# Substitutions in a minibinder against a tRNA-uridine aminocarboxypropyltransferase

The surface the binder covers is built largely from loops, with hydrophobic side chains scattered among arginines. It belongs to a tRNA-uridine aminocarboxypropyltransferase from Verrucomicrobiota, and the 67-residue binder meets it with three helices and a loop.

Target: MGRPPLGNAVRCPRCRLTVRWCVCAAARPVEVPLAVDVLMHHREHFRPTSTGHLIQRALPAARLHLWRRERRLASDEIRRSGRELWILHPHGHPPPADADPAAVQAVLLDGVWSEATGMLPDLAGWGRVVGLPMRGESRYWLRAQQAGGRFSTIEALLFLLGVLGLDAARRELELQFELHVYASLRLRGRKELAALFLSSSPVAKAWPEFLEALHTPRPLTLPGLTPPDAAQASANSP

Starting binder: GYEEFVEKLLPYFNEDELELLLLVLDVIKSMGGKVDWPDSFGPTETKIAFWLLKKLKEVIKEIEKQQ

The predicted pose of the binder on its target:
């Protein structure tokens, strides 16, 4: 018996959820004046709970770079002319109060805490290391059981947008983040936890009709998730 | 660990297969092994998930023969 073909109908290439729980039809591109780059630890790349890919989906101009210990990135692969590079890390200094967002390039370190800290020396001298006054409890409930109440990479971006006074973009990104978390909890069968998450989320108010459609037990045909030509769909069952 | 597990699978799975397999394993872990397959995956994804899990069993046997 041959391998069944893996068509694009299996997972959404943008949100990386299954077709059943894909939320891309509710998403809209978020425009921001700052440059955003995600430096993703290679171990994070294959973690199903990574938010680095969600950042790239929500901000189409954002770039994603894989970091491996074996290959150092050159600064000209990442730095953008005309912008000051801000490397986000909890031990960084507060950002300047009067920063022009259009003059900023934010580098988000994507990985667990030790991995993000381990990537930091490779960026020495490229820009300023910025620590944000992140307060409250993380809403990334896929990893909320971890000690210390750490924030996800996308939540660091949400805080940065708030610090820069970009409230409209922050609200738009927050809605997409919250919807992604909800769908991710449902995908994992965590129905009660997902209901609790949704009860305190702005998503139910913002997108009630989308949520109703998402709850349909049968797969939906959503924009960007329509399978490619039927000849590519799997015909075989295990 | 996890990274060593993933590295051992790279010769046997292309990137799309591996990403889906790892998601499937995360769902199985989240549900304590009792997955509600239609609720997490559609019918097509479920068939592919079963194929990937069967392939994983065969790959593990192959890796163990080489030790």
């Amino acid at each position: 018996m041959g391998r069944p073909p893996l068509g694009n109908a299996v997972r959404c290439p943008r949100c990386r959820l299954t077709v059943r729980w894909c939320v891309c039809a509710a998403a809209r591109p978020v425009e921001v004046p700052l440059a955003v780059d995600v430096l993703m630890h290679h171990r994070e790349h294959f973690r199903p709970t990574s938010t680095g890919h969600l950042i790239q989906r929500a901000l189409p101009a954002a770039r994603l770079h894989l970091w491996r210990r074996e290959r150092r990135l050159a600064s000209d692969e990442i730095r953008r002319s005309g912008r000051e590079l801000w490397i986000l890390h909890p031990h960084g200094h507060p950002p300047p109060a009067d920063a022009d967002p259009a003059a900023v390039q934010a580098v988000l370190l994507d990985g667990v805490w030790s991995e993000a800290t381990g990537m930091l020396p490779d960026l020495a001298g490229w820009g300023r290391v910025v620590g944000l006054p992140m307060r409250g409890e993380s809403r990334y409930w896929l990893r909320a059981q971890q000690a210390g109440g750490r924030f996800s990479t996308i939540e660091a971006l949400l805080f940065l947008l708030g610090v820069l006074g970009l409230d409209a973009a922050r609200r738009e990104l927050e809605l997409q983040f919250e919807l992604h978390v909800y769908a991710s909890l449902r995908l994992r069968g965590r129905k009660e936890l997902a209901a609790l998450f949704l009860s305190s989320s702005p998503v139910a108010k913002a997108w009630p009709e989308f949520l109703e459609a998402l709850h349909t037990p049968r797969p939906l045909t959503l924009p960007g998730l329509t399978p490619p030509d039927a000849a590519q769909a799997s015909a075989n069952s295990p | 660990g996890y990274e060593e597990f993933v590295e051992k699978l790279l010769p046997y799975f292309n990137e799309d297969e591996l990403e889906l397999l790892l998601l499937v394993l995360d769902v199985i872990k989240s549900m304590g092994g009792k997955v509600d397959w239609p609720d997490s995956f559609g019918p097509t994804e479920t068939k592919i998930a079963f194929w990937l899990l069967k392939k994983l069993k065969e790959v593990i046997k192959e890796i163990e023969k080489q030790q």

All structures and effects described here are predicted by computation, and none has been measured. Each mutant is compared with its parent, the best design up to that point.

## 1. E17I+S40G

The E17I+S40G mutant has far lower predicted affinity than the parent. In the parent, Glu17 rests against target Leu6, while loop residue Ser40 hydrogen-bonds to target Thr18 through its own backbone and to the backbone of target Leu187. Glycine removes the hydroxyl and may loosen the loop, but the mutant has no reliable pose, and neither substitution can be singled out.

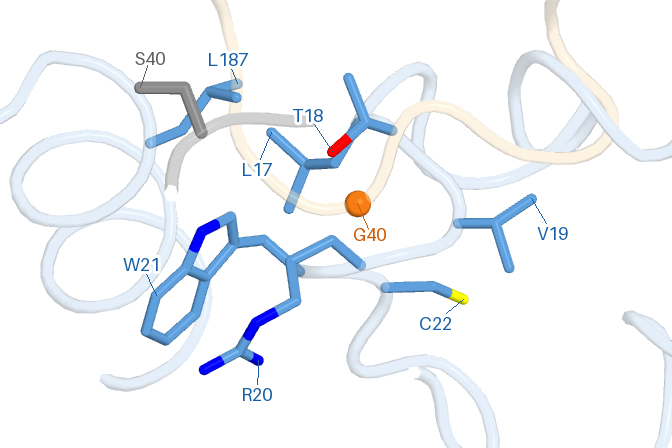
S40G overlaid on the parent's pose near target Thr18 and Leu187, with the old side chain gray, the new orange and target residues blue. Dashes in these pictures mark polar contacts in a single prediction; some don't hold up in repeat predictions, and the text doesn't count them.

## 2. S30E

In silico, S30E should lower affinity. Ser30, in binder helix 2, hydrogen-bonds to the backbone of target Arg188. Glutamate gives up that bond for salt bridges with target Arg188 and Arg190, and binder Asp26 and Ser40 lose some packing. Charge pairing apparently does not repay these losses.

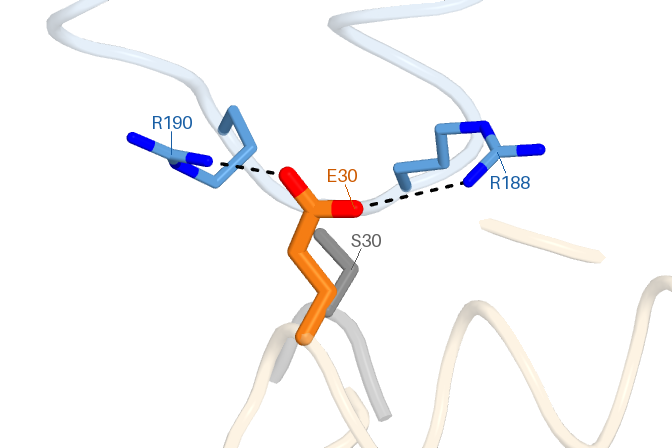
S30E beside target Arg188 and Arg190.

## 3. S30Y

For S30Y, weaker binding is predicted. Tyrosine lies against target Arg188 and Arg190 and hydrogen-bonds to the backbone of target Leu142, while binder Glu17 and Asp39 gain contacts. The bond to the Arg188 backbone is again missing, which suggests that it outweighs these additions.

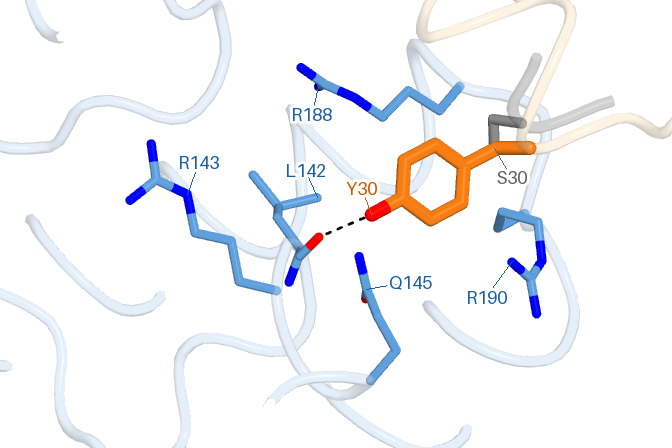
S30Y with target Leu142, Arg188 and Arg190.

## 4. D36E

With D36E, predicted affinity falls far below the parent's. Asp36, in the binder's loop, forms a salt bridge with target Lys191. Glutamate keeps the charge and adds only a methylene group, yet no dependable pose emerges. The contacts do not explain so large an effect.

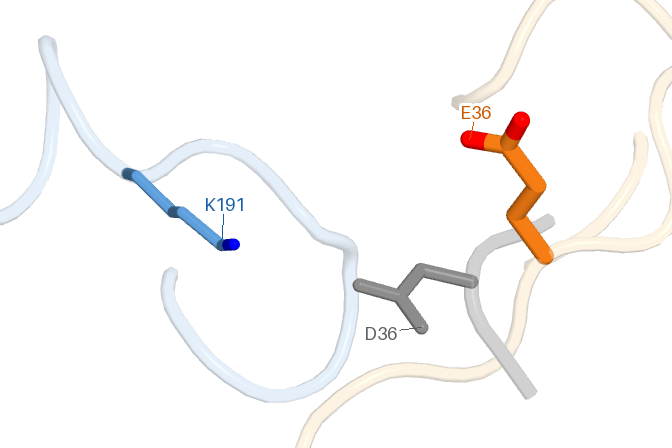
D36E overlaid on the parent's pose near target Lys191.

## 5. E45R

In the model, E45R should lower affinity sharply. Glu45, in binder helix 3, nestles against target Val10 and Val19 and hydrogen-bonds to the Val19 backbone. Arginine is longer, cannot accept such a bond and brings positive charge to an arginine-rich surface. Any of these could explain why the mutant finds no convincing placement.

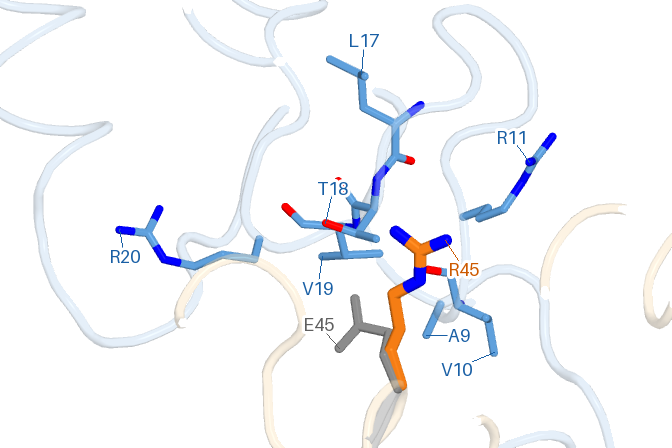
E45R overlaid on the parent's pose near target Val10 and Val19.

## 6. L20Q+D26N

The verdict on L20Q+D26N is much weaker predicted binding. In binder helix 2, Leu20 contacts target Val10 and Arg11, while Asp26 touches target Pro48 and pairs with target Arg188. The mutant makes a hydrophobic contact polar and neutralizes a salt-bridge partner. Its pose is uncertain, and either change could be responsible.

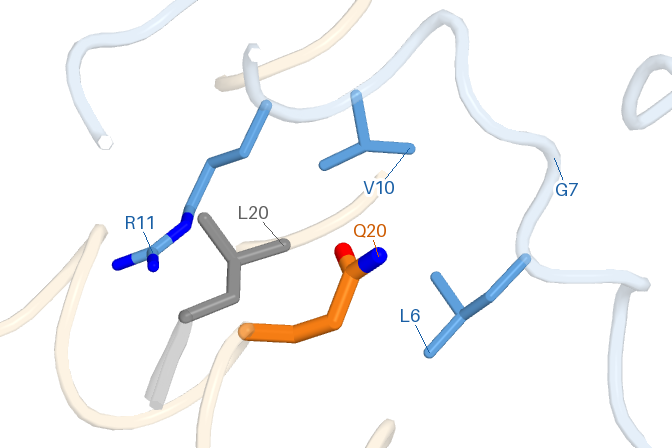
L20Q overlaid on the parent's pose near target Val10 and Arg11.

## 7. E17S+K47R

The E17S+K47R mutant shows a large drop in computed affinity and cannot be placed reliably. Serine may be too short to reach target Leu6 as binder Glu17 does, while Lys47, in binder helix 3, has no persistent target contact to lose. These sparse contacts leave the size of the drop unexplained.

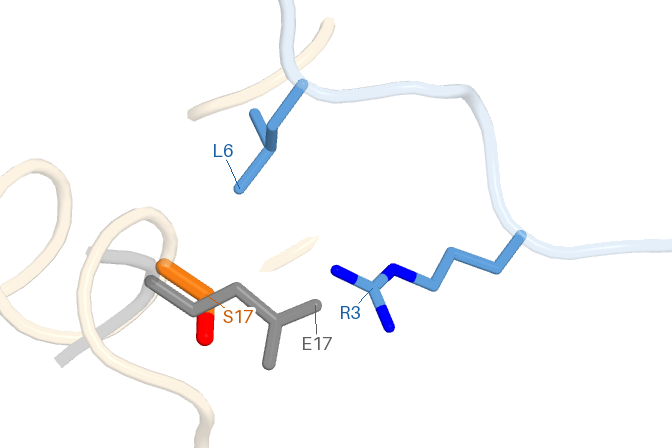
E17S overlaid on the parent's pose near target Arg3 and Leu6.

## 8. L22I+S40K

In silico, L22I+S40K should greatly reduce affinity. Binder Leu22 leans on target Phe46, and the branching of isoleucine could disturb that fit. Lysine puts a long cation where binder Ser40 fits against target Leu187. No trustworthy pose results, and the two effects cannot be separated.

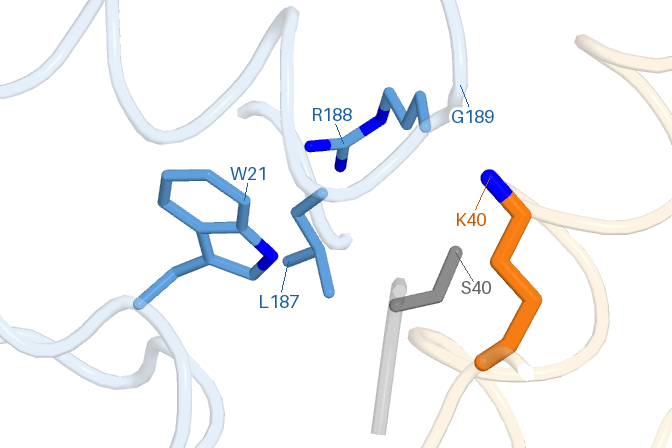
S40K overlaid on the parent's pose near target Trp21, Leu187 and Arg188.

## 9. S40Q

For S40Q, the predicted result is weaker binding. The serine's bonds to target Thr18 and Leu187 give way to a backbone hydrogen bond with target Trp21. The binder shifts, and its Ser30 loses hold of target Arg188. Together with the glycine and lysine mutants, this suggests that the site suits a small hydroxyl-bearing residue.

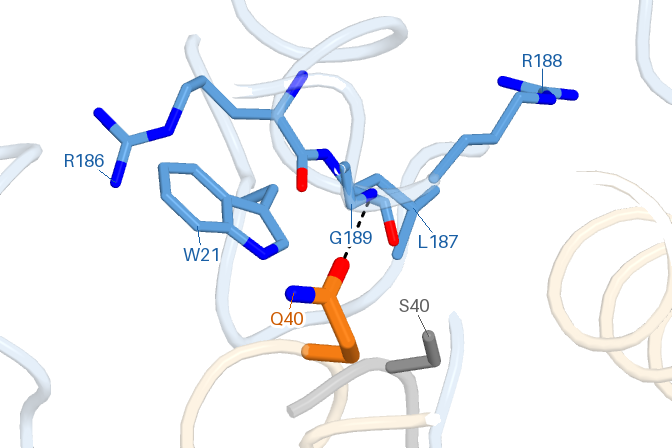
S40Q with target Trp21, Leu187 and Arg188.

## 10. E3S

With E3S, predicted affinity roughly matches the parent's. Glu3, in binder helix 1, touches target Arg43 and pairs with target Arg47, but also lies near the like-charged target Glu115. Serine hydrogen-bonds to Arg43, and the lost attraction may be offset by this bond and by reduced repulsion. The starting design remains the parent.

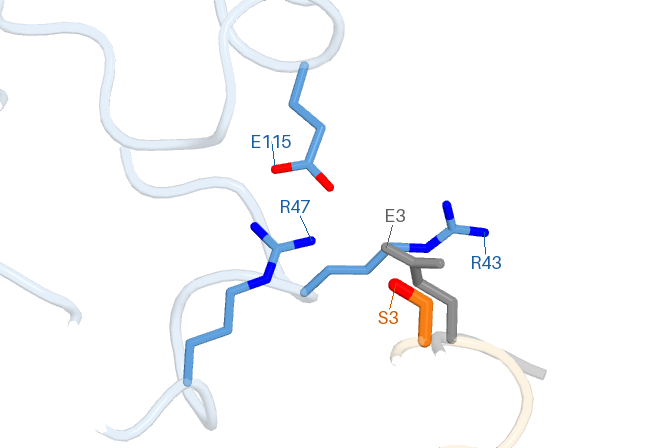
E3S with target Arg43, Arg47 and Glu115.

## 11. G42T

In the model, G42T should raise affinity. Gly42, in the binder's loop, only grazes target Arg20, whereas threonine settles against target Val19 and Arg20. Filling this space, and perhaps stiffening the loop, seems to outweigh packing lost at binder Leu20 and Asp26. This mutant becomes the parent.

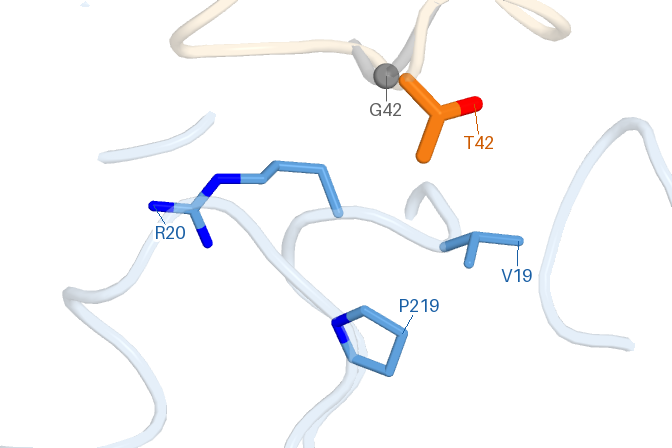
G42T beside target Val19 and Arg20.

## 12. S30D

S30D is predicted to give weaker binding. Aspartate forms a salt bridge with target Arg188 but loses the hydrogen bond to its backbone, and binder Ser40 no longer packs against target Leu187. Glutamate, tyrosine and aspartate all forfeit the Arg188 backbone bond, making it the likeliest reason serine is preferred.

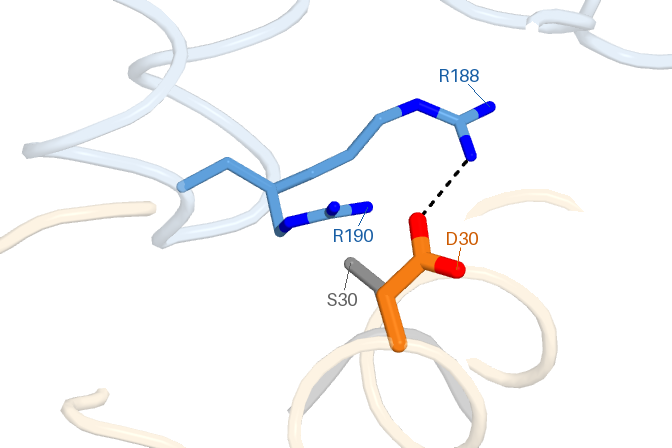
S30D beside target Arg188 and Arg190.

## 13. T44E

The T44E mutant has about the same predicted affinity as the parent. Thr44, in binder helix 3, makes no lasting target contact, and glutamate merely brushes target Leu220. The position appears peripheral, and the substitution is not kept.

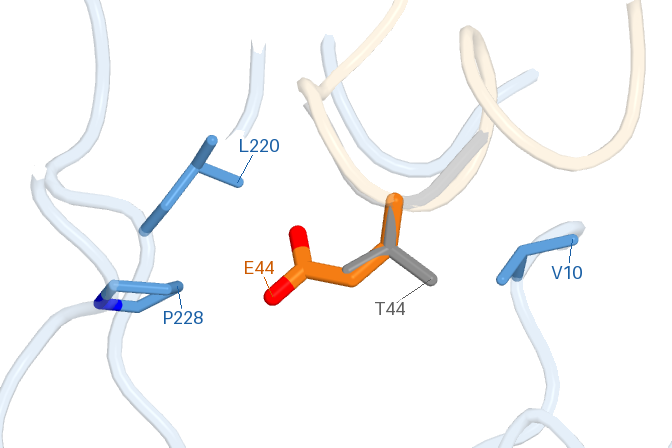
T44E near target Leu220, with the parent overlaid on the mutant's pose.

## 14. E19L+L20F

In silico, E19L+L20F should increase affinity. In binder helix 2, Glu19 forms salt bridges with target Arg11 and Arg16, whereas leucine packs against target His45 and Phe46. Phenylalanine retains the contact that binder Leu20 makes with target Val10. Binder Glu15 also gains packing on target His45, and binder Asp26 regains target Pro48.

Burying hydrophobic surface may be worth more here than the salt bridges, though neither substitution is assessed alone. Both are carried into the new parent.

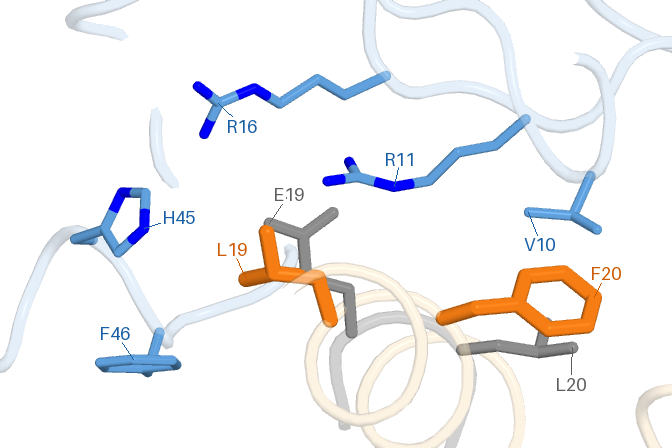
E19L+L20F with target Val10, Arg11, Arg16, His45 and Phe46.

## 15. L19N+E45T

For L19N+E45T, much weaker binding is predicted. Asparagine abandons the packing of binder Leu19 on target His45 and Phe46, making a backbone hydrogen bond to target Arg11 instead. Threonine keeps target Val10 and bonds to the backbone of target Ala9, but loses the hold of binder Glu45 on target Thr18 and Val19. Both losses may contribute, and the parent is retained.

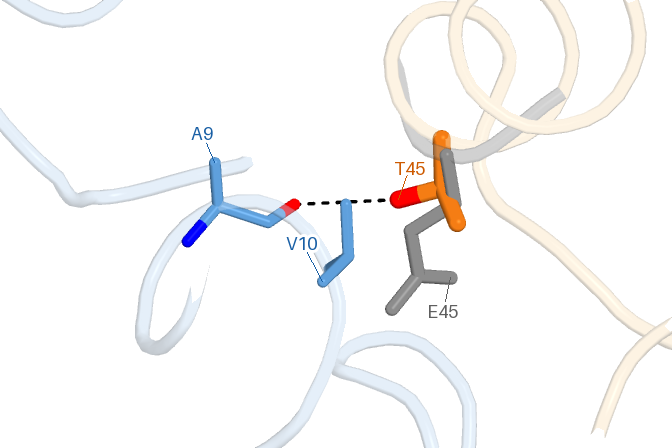
E45T beside target Ala9 and Val10, with the parent overlaid on the mutant's pose.

## What the target wants from a binder

The best design is G42T+E19L+L20F. It has a confidently modelled interface and is predicted to bind far better than the starting binder.

Final binder: GYEEFVEKLLPYFNEDELLFLLLVLDVIKSMGGKVDWPDSFTPTETKIAFWLLKKLKEVIKEIEKQQ

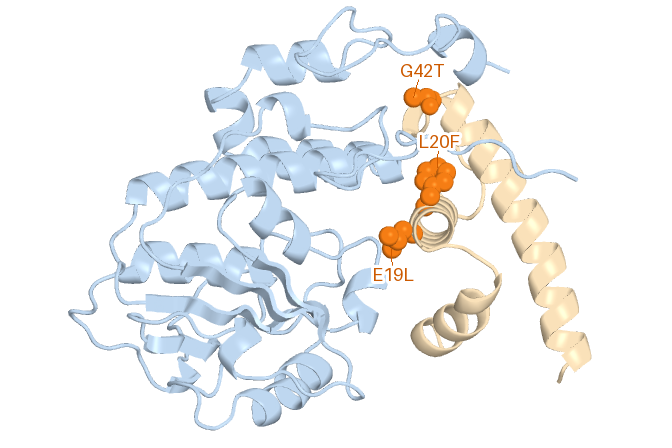
The final complex, with the target pale blue, the binder pale orange and the substituted side chains as orange spheres.

The predictions favor hydrophobic cover for target Phe46, supplied by binder Val6, Leu10, Leu18, Leu19 and Leu22. Binder Phe20 and Ile48 do the same for target Val10, Leu23 and Val27 for target Leu187, and Thr42 for target Val19.

They also favor polar groups that reach the target's backbone: binder Ser30 to Arg188, Ser40 to Leu187 and Glu45 to Val19. Aspartate is preferred to glutamate at binder position 36, although its salt bridge does not persist in the final model. Binder positions 3 and 44 tolerate the substitutions tried.

The changes to avoid, on these predictions, are larger side chains at binder positions 30 and 40, arginine at 45 and, less certainly, polar residues in place of the hydrophobic ones at 19 and 20. Despite the target's many arginines, an added salt bridge is no guarantee of better predicted binding.